Designing a minibinder against a bacterial cytidine deaminase

The surface covered by this binder comprised the target's N-terminus, one face of its first helix, and the strands and loops alongside. The target was a bacterial cytidine deaminase, an enzyme that converts cytidine to uridine.

Target sequence: MNTTLSFIKLASEIRVKAYAPYSRHRVGACLVTQDDHIFLGVNVENCSFPLGVCAERVAIYKAVSEGYLKFKKLVLVTGNEEISAPCGGCRQVIREFAPDLEIIVANPKNLYKTFFLKDLLPHAFSPESYLKGQDPSS

Starting binder: QSRSRDDILDRILILAILLAHSNHSEADKREIRSLIRDNRISEEEVRRAFREFASDDDDPAPARIGRRAFEYVKREFFV

Predicted complex (target, then binder):
């Protein structure tokens, strides 16, 4: 089993644990840190939809809470046969930690597409831009 | 519904990785225990399955993940 298919299988297994009673759209996430740890996440809906949290954010917040800040790969499995990139809000969350992240999105048949965050969010807010504007010596 | 031996080992492998990487589930532990018992799965078969998971890749992440999961399975199910 190759690496990509292995991570797709992990994300697919965790996906069944998603809390999605309103949309029935379940997503599983497998986040790989730069030092080869993994963190798994599922989406958690709320009846007030803006309060819901996507699977990739759950995985990222778990990793950050454990002290892992550098990520190299994110693998998502959704229930949709048509493969699409992560939403814009999740792209900005990912950008905070991993501007060059490789993102793999798979469907239920293990077909997948690879995206790179830099191609999805070329003009993102960045910590460097924010902090650079506050430096009085520049 | 009959499963091949490779399918059984794949299921054990995936559940073990989930358990080893912070997914606490008594149901998953029971499933692994039942699969091992009902199919007479040996420690060596499990070791081989995790080695194959790690060896098909030039990326070091699978090797670390597989080794951690195998040590968990050995400790929890084969002592």
């Amino acid at each position: 089993m190759n690496t990509t298919l292995s991570f797709i299988k992990l994300a697919s297994e965790i996906r069944v644990k998603a809390y999605a009673p309103y949309s029935r759209h379940r997503v599983g996430a497998c986040l790989v840190t730069q030092d080869d740890h993994i963190f798994l996440g599922v989406n958690v809906e709320n009846c007030s939809f803006p309060l819901g949290v996507c699977a990739e954010r759950v995985a990222i917040y778990k990793a950050v809470s454990e002290g892992y800040l550098k990520f190299k790969k994110l693998v998502l499995v959704t229930g949709n046969e048509e493969i699409s990139a992560p939403c814009g809000g999740c792209r900005q969350v990912i950008r905070e930690f991993a501007p060059d992240l490789e993102i793999i999105v798979a469907n239920p048949k293990n077909l997948y597409k690879t995206f790179f965050l830099k191609d999805l969010l070329p003009h993102a807010f960045s910590p460097e831009s924010y902090l650079k504007g506050q430096d009085p010596s520049s | 519904q009959s499963r091949s031996r490779d399918d059984i080992l794949d299921r054990i492998l995936i559940l073990a990785i989930l358990l080893a990487h912070s997914n606490h589930s008594e149901a998953d532990k029971r499933e692994i225990r039942s699969l091992i018992r009902d199919n007479r799965i040996s420690e060596e078969e499990v070791r081989r399955a995790f080695r194959e998971f790690a060896s098909d890749d030039d990326d070091p992440a699978p090797a670390r993940i597989g080794r951690r999961a195998f040590e968990y399975v050995k400790r929890e199910f084969f002592v």

The binder was a 79-residue minibinder with four helices, and at the outset it could not be placed reliably on the target. Every structure and binding outcome here was computed, and none was measured. Each trial mutated the best design so far and was compared with it.

Trial 1. In the variant carrying R11H in helix 1 and F53A in helix 3, predicted recognition of the target was poorer. One mutation gave up a full positive charge and the other an aromatic ring. Neither design had a dependable position on the target, so contacts could not explain the decline.

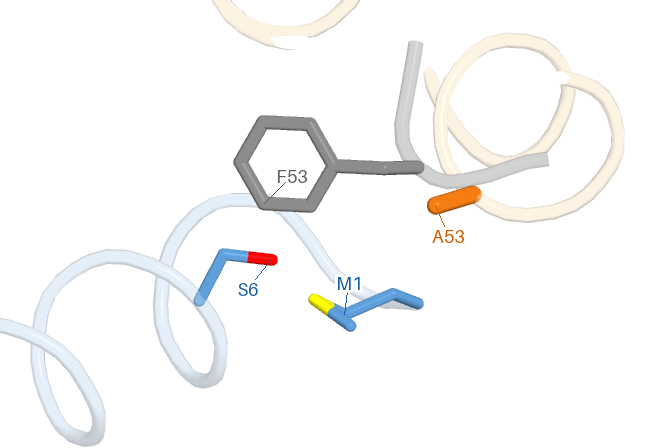
F53A near target Met1 and Ser6, with the old side chain in gray, the new one in orange and target residues in blue. The close-ups each come from a single predicted structure, whose polar contacts are dashed; the text counts only contacts that most of the models share.

Trial 2. I14W in helix 1 together with D59Y, in the loop between helices 3 and 4, was predicted to reduce affinity. Both introduced bulky aromatic side chains, but the binder's placement remained uncertain and gave no clue to the cause.

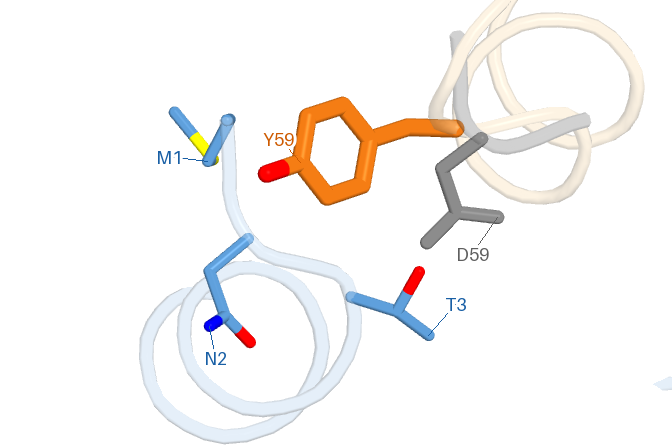
D59Y with target Met1, Asn2 and Thr3, the old binder superimposed on the new pose.

Trial 3. The computed outcome of D57T, in the same loop, was no real change in binding. Exchanging a carboxylate for a neutral hydroxyl left the binder without a defined site, and the starting sequence remained the best design so far.

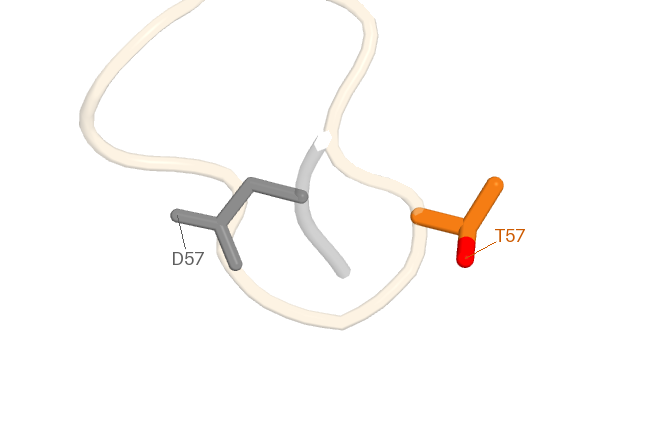
D57T, with the old binder superimposed on the new pose and no target residue near enough to draw.

Trial 4. The predicted effect of L18F, in helix 1, was a large improvement. The binder now settled into a definite position, with Phe18 against target Glu13, Ile14, Lys17 and Leu40. Ile14 and Leu40 offered a hydrophobic floor, and the charged residues have nonpolar stems that can flank a ring. The broad, rigid phenyl group probably covered this patch better than leucine could. L18F was carried forward.

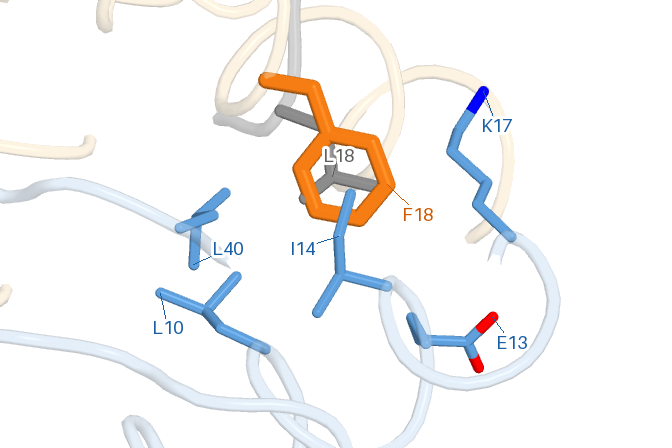
L18F among target Leu10, Glu13, Ile14, Lys17 and Leu40.

Trial 5. Once F18Y was in the sequence, predicted affinity was far lower. The model no longer placed the binder reliably, although only a hydroxyl had been added to the ring that lay on target Ile14 and Leu40. The likely inference was that this patch accommodated a polar tip poorly, since burying a hydroxyl means stripping away its water.

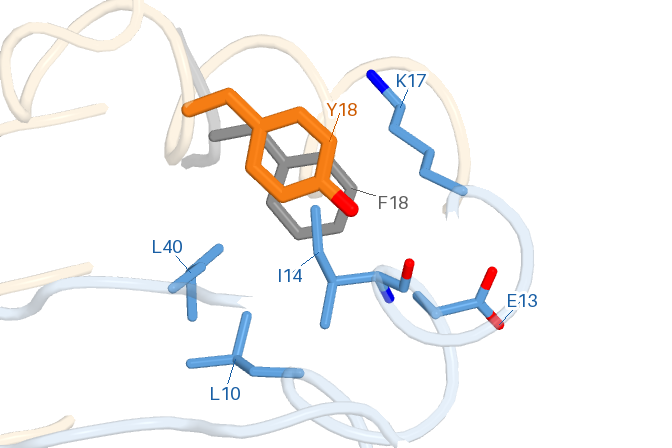
F18Y among target Leu10, Glu13, Ile14, Lys17 and Leu40.

Trial 6. With I17M in helix 1 and D28R in helix 2, modelled recognition was much poorer. Binder Ile17 had rested on target Leu10, and binder Asp28 had formed a salt bridge with target Lys17. The variant had no stable placement. Arginine may have repelled the lysine, or flexible methionine may have fitted less snugly; the trial did not separate them.

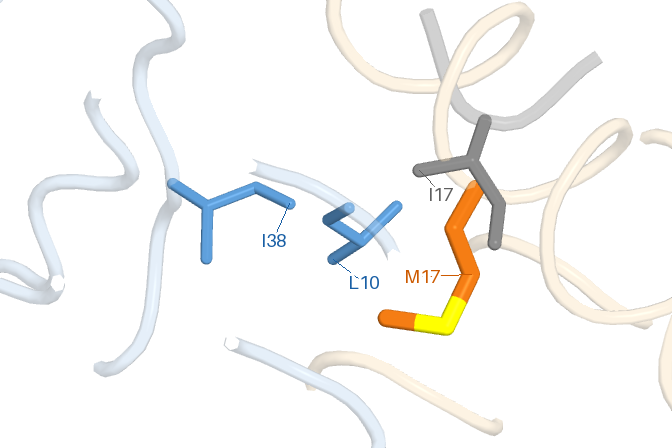
I17M with target Leu10 and Ile38.

Trial 7. S55N, in the loop after helix 3, with R68E in helix 4, was predicted to reduce affinity sharply. Binder Ser55 had hydrogen-bonded to the backbone and side chain of target Thr3, while Arg68 only grazed target Asp36 and His37. The binding mode became uncertain. Asparagine may have been too long for the serine's site, and glutamate may have put an unwelcome charge near Asp36.

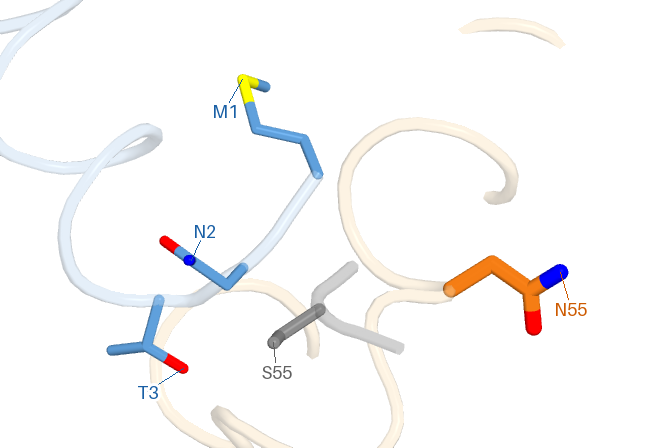
S55N with target Met1, Asn2 and Thr3, the variant superimposed on the earlier design's pose.

Trial 8. The computed outcome of F53E with D57Y was a large loss of binding, with no trustworthy docking position. Binder Phe53 had lain against target Ser6 and Leu10, a partly hydrophobic site unlikely to welcome a carboxylate. Binder Asp57 had hydrogen-bonded to the backbone and side chain of target Thr3, which a long tyrosine would struggle to reproduce. Either mutation could have been responsible.

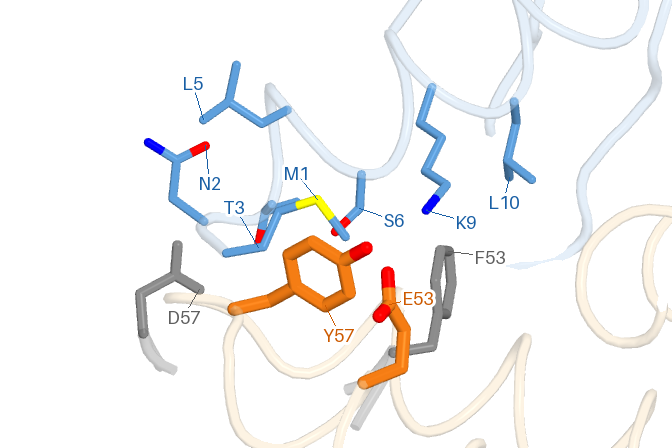
D57Y and F53E with target Met1, Asn2, Thr3, Leu5, Ser6, Lys9 and Leu10, the variant superimposed on the earlier design's pose.

Trial 9. The predicted effect of D59T in the loop with I65V in helix 4 was a reduction in binding. Binder Thr59 gained a hydrogen bond to target Thr3 and removed a negative charge near target Asp36. However, Val65 reached only target Ile38, whereas isoleucine had also reached Phe7. Binder Pro60 and Ala61 picked up contacts with Asp36 and Phe7, respectively, but Phe53 left target Leu10 and Arg64 lost its salt bridge to Asp36. The losses apparently outweighed the gains.

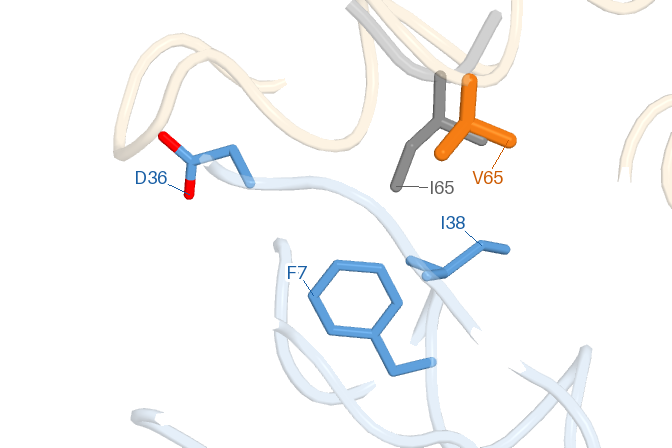
I65V with target Phe7, Asp36 and Ile38.

Trial 10. Once H21M in helix 1 and D56W in the loop were in place, expected affinity was far lower. Binder His21 had leaned on target Ile38, and Asp56 on target Met1. Hydrophobic replacements might seem suited to such neighbors, yet the variant could not be docked with confidence. Shape may have mattered, as one mutation removed a flat ring and the other added great bulk.

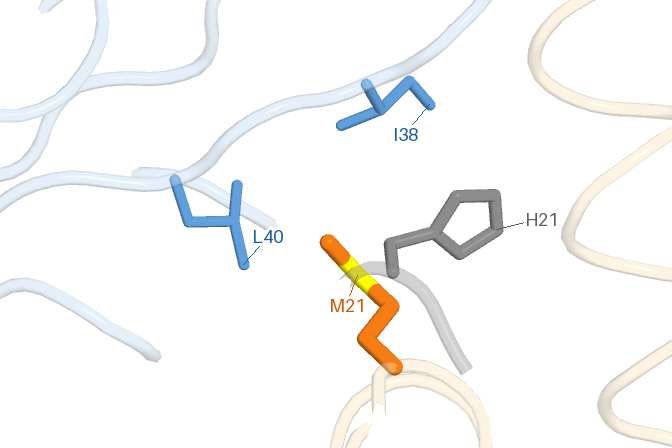
H21M with target Ile38 and Leu40.

Trial 11. In the D59L and R68P variant, predicted recognition was much poorer, and the binder's position became unclear. Leucine removed the charge of binder Asp59, which had touched target Thr3 and lain close to target Asp36. Arg68 had made little contact, but proline lacks a backbone NH and may have distorted helix 4, which carried Arg64 and Ile65 to the interface.

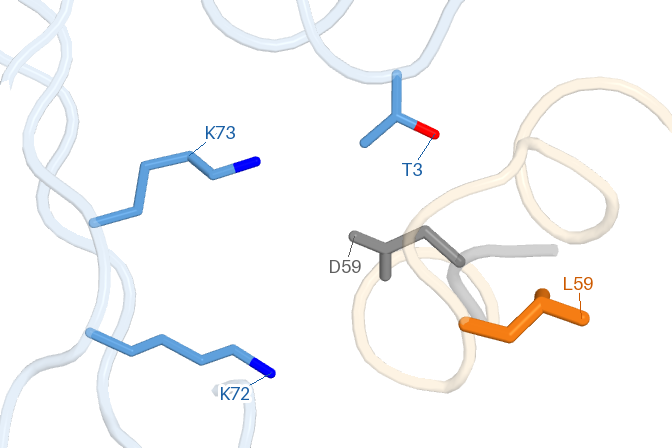
D59L with target Thr3, Lys72 and Lys73.

Trial 12. S55A, compared with the best design so far, was predicted to reduce affinity. Binder Ser55 had both nestled against target Thr3 and hydrogen-bonded to it, whereas alanine kept no consistent contact. Because this mutation removed only a hydroxyl, it was direct evidence that the group helped hold the loop at the target's N-terminus.

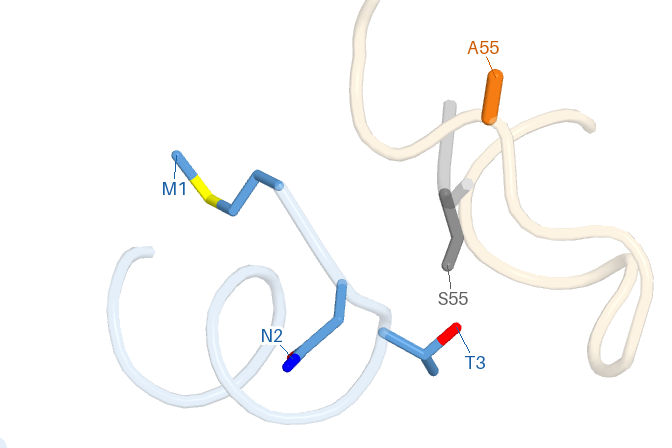
S55A with target Met1, Asn2 and Thr3.

Trial 13. The computed outcome of N23V, in the loop after helix 1, with R64K in helix 4, was a gain in binding. Binder Asn23 had touched target Leu40 and hydrogen-bonded to target Lys62. Valine gave up that bond but spread across target Ile14, Lys17 and Leu40, the patch already used by Phe18. Binder Ser22 also lost a hydrogen bond to target Glu66, while Lys64 preserved the salt bridge with target Asp36. Fuller hydrophobic coverage was a plausible explanation, though neither mutation was tested alone. Both were carried forward.

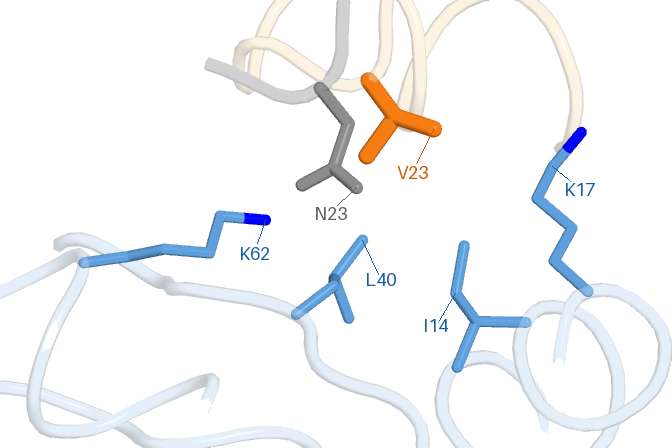
N23V with target Ile14, Lys17, Leu40 and Lys62.

Trial 14. The predicted effect of F18Y with D57Q was a large reduction in binding. This time Tyr18 stayed on its patch and hydrogen-bonded to the backbone of target Leu10 and Ile14, but lost contact with Lys17. Binder Gln57 let go of target Thr3, and neighboring Asp56 took over the hydrogen bonds. The result agreed with trial 5, although D57Q may have contributed, and showed that new hydrogen bonds need not mean a better design.

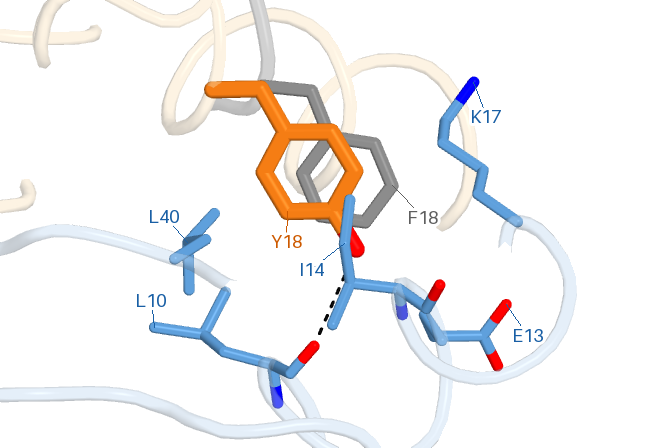
F18Y beside target Leu10, Glu13, Ile14, Lys17 and Leu40.

Trial 15. Once A16G and H21Y were in helix 1, predicted affinity was higher. Binder position 16 made no lasting contact as either alanine or glycine. Tyr21 kept the histidine's contact with target Ile38 and extended to target His37, suggesting that a larger ring covered this strand better. An indirect effect of the glycine could not be excluded. Both mutations joined the best design so far.

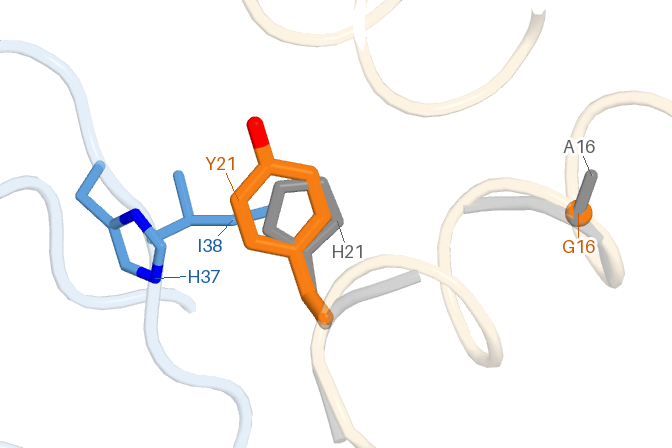
H21Y and A16G with target His37 and Ile38.

Trial 16. In the variant with D56L in the loop and P62A in helix 4, modelled recognition was poorer. Binder Asp56 had by now been hydrogen-bonding to the backbone of target Met1, whereas leucine only brushed Met1, Thr3 and Ser6. Ala62 lost the proline's contact with Thr3. Binder Asp57 and Pro60 found new packing, but the links from Ser55 to target Thr3 and from Phe53 to target Leu10 disappeared, as did the salt bridge from Lys64 to target Asp36. The whole segment seemed to have shifted.

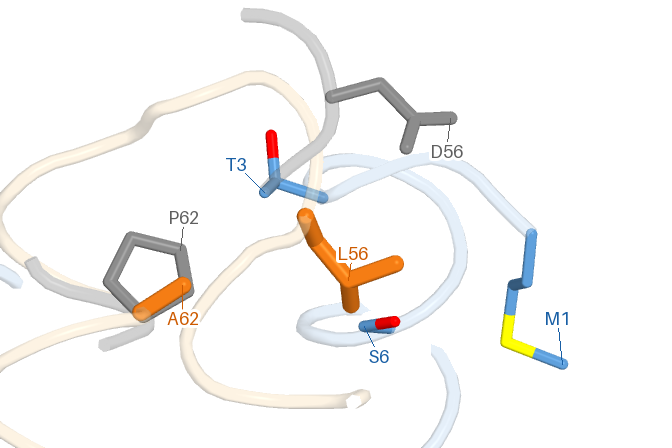
D56L and P62A with target Met1, Thr3 and Ser6, the old binder superimposed on the new pose.

Trial 17. D57S with P62A was predicted to reduce affinity greatly. Binder Ser57 still hydrogen-bonded to the side chain of target Thr3, but not to its backbone, and Ala62 again made no steady contact. Binder Lys64 and Arg68 gained hydrogen bonds to target Asp35 and His37, respectively, yet Phe53, Ser55 and Lys64 suffered the same losses as in trial 16. This recurrence hinted that the rigid proline helped position the segment, although P62A was never tried alone.

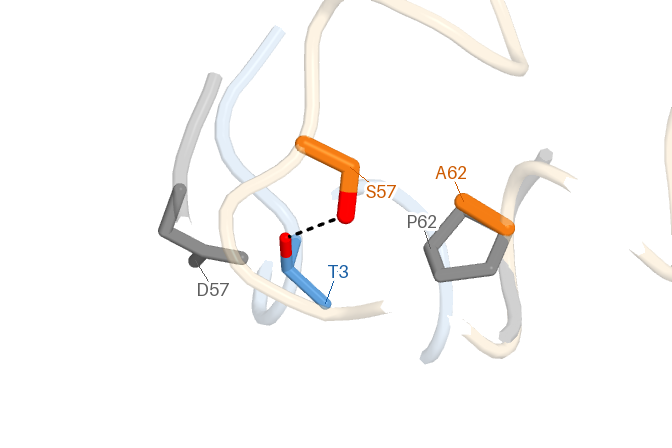
D57S and P62A with target Thr3, the old binder superimposed on the new pose.

Trial 18. The computed outcome of S55A with I65A was a large loss of binding. Binder Ala55 left target Thr3 and merely skimmed Met1, while Ala65 lost target Phe7 and scarcely reached Ile38. Binder Asp59, Pro60 and Ala61 made new contacts with target Phe7 or Asp36, but Asp57 lost its bond to the Thr3 backbone and Lys64 its salt bridge. The drop exceeded that for S55A alone on an earlier design, suggesting that shortening Ile65 added to the cost.

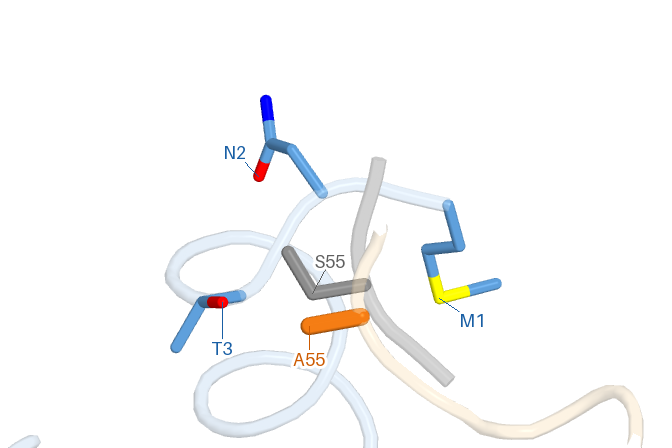
S55A beside target Met1, Asn2 and Thr3.

The best design overall came from trial 15 and carried A16G, L18F, H21Y, N23V and R64K. It was predicted to bind far better than the starting sequence, through a confidently modelled interface.

Final binder: QSRSRDDILDRILILGIFLAYSVHSEADKREIRSLIRDNRISEEEVRRAFREFASDDDDPAPAKIGRRAFEYVKREFFV

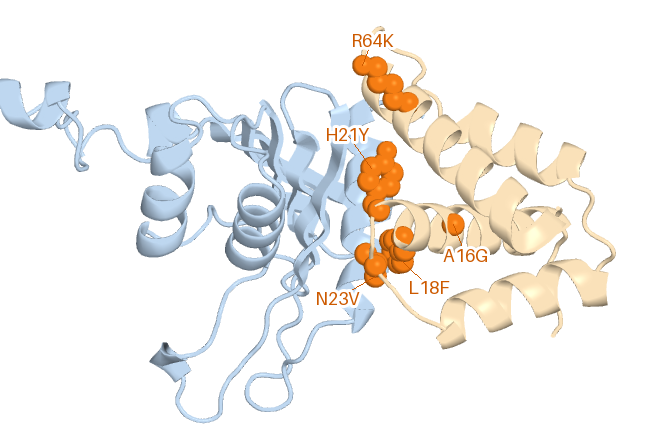
The final complex, with the target in pale blue, the binder in pale orange and side chains that differ from the start as orange spheres.

The predictions favored, above all, nonpolar coverage of the patch formed by target Glu13, Ile14, Lys17 and Leu40. Phenylalanine at binder position 18 had the clearest support, with valine at 23 beside it. The best design extended this coverage with Tyr21 on target His37 and Ile38, Ile17 and Phe53 on target Leu10, and Ile65 on target Phe7 and Ile38.

At the target's N-terminus, the predictions favored short polar side chains: binder Ser55 and Asp57 hydrogen-bonding to Thr3, and Asp56 against Met1, with Pro62 packed alongside. Complementary charges completed the modelled interface, pairing binder Asp10, Asp28, Asp59 and Lys64 with target Lys9, Lys17, Lys72 and Asp36, respectively, though none of these pairs was isolated by a trial.

The changes most clearly disfavored were adding a hydroxyl to binder Phe18 and removing the one on Ser55. On the weaker evidence of paired mutations, the predictions also argued against shortening Ile65, replacing Pro62, putting bulky residues in the loop from 55 to 59, charging position 53, reversing the charge at 28 or 68, and introducing proline in the middle of helix 4.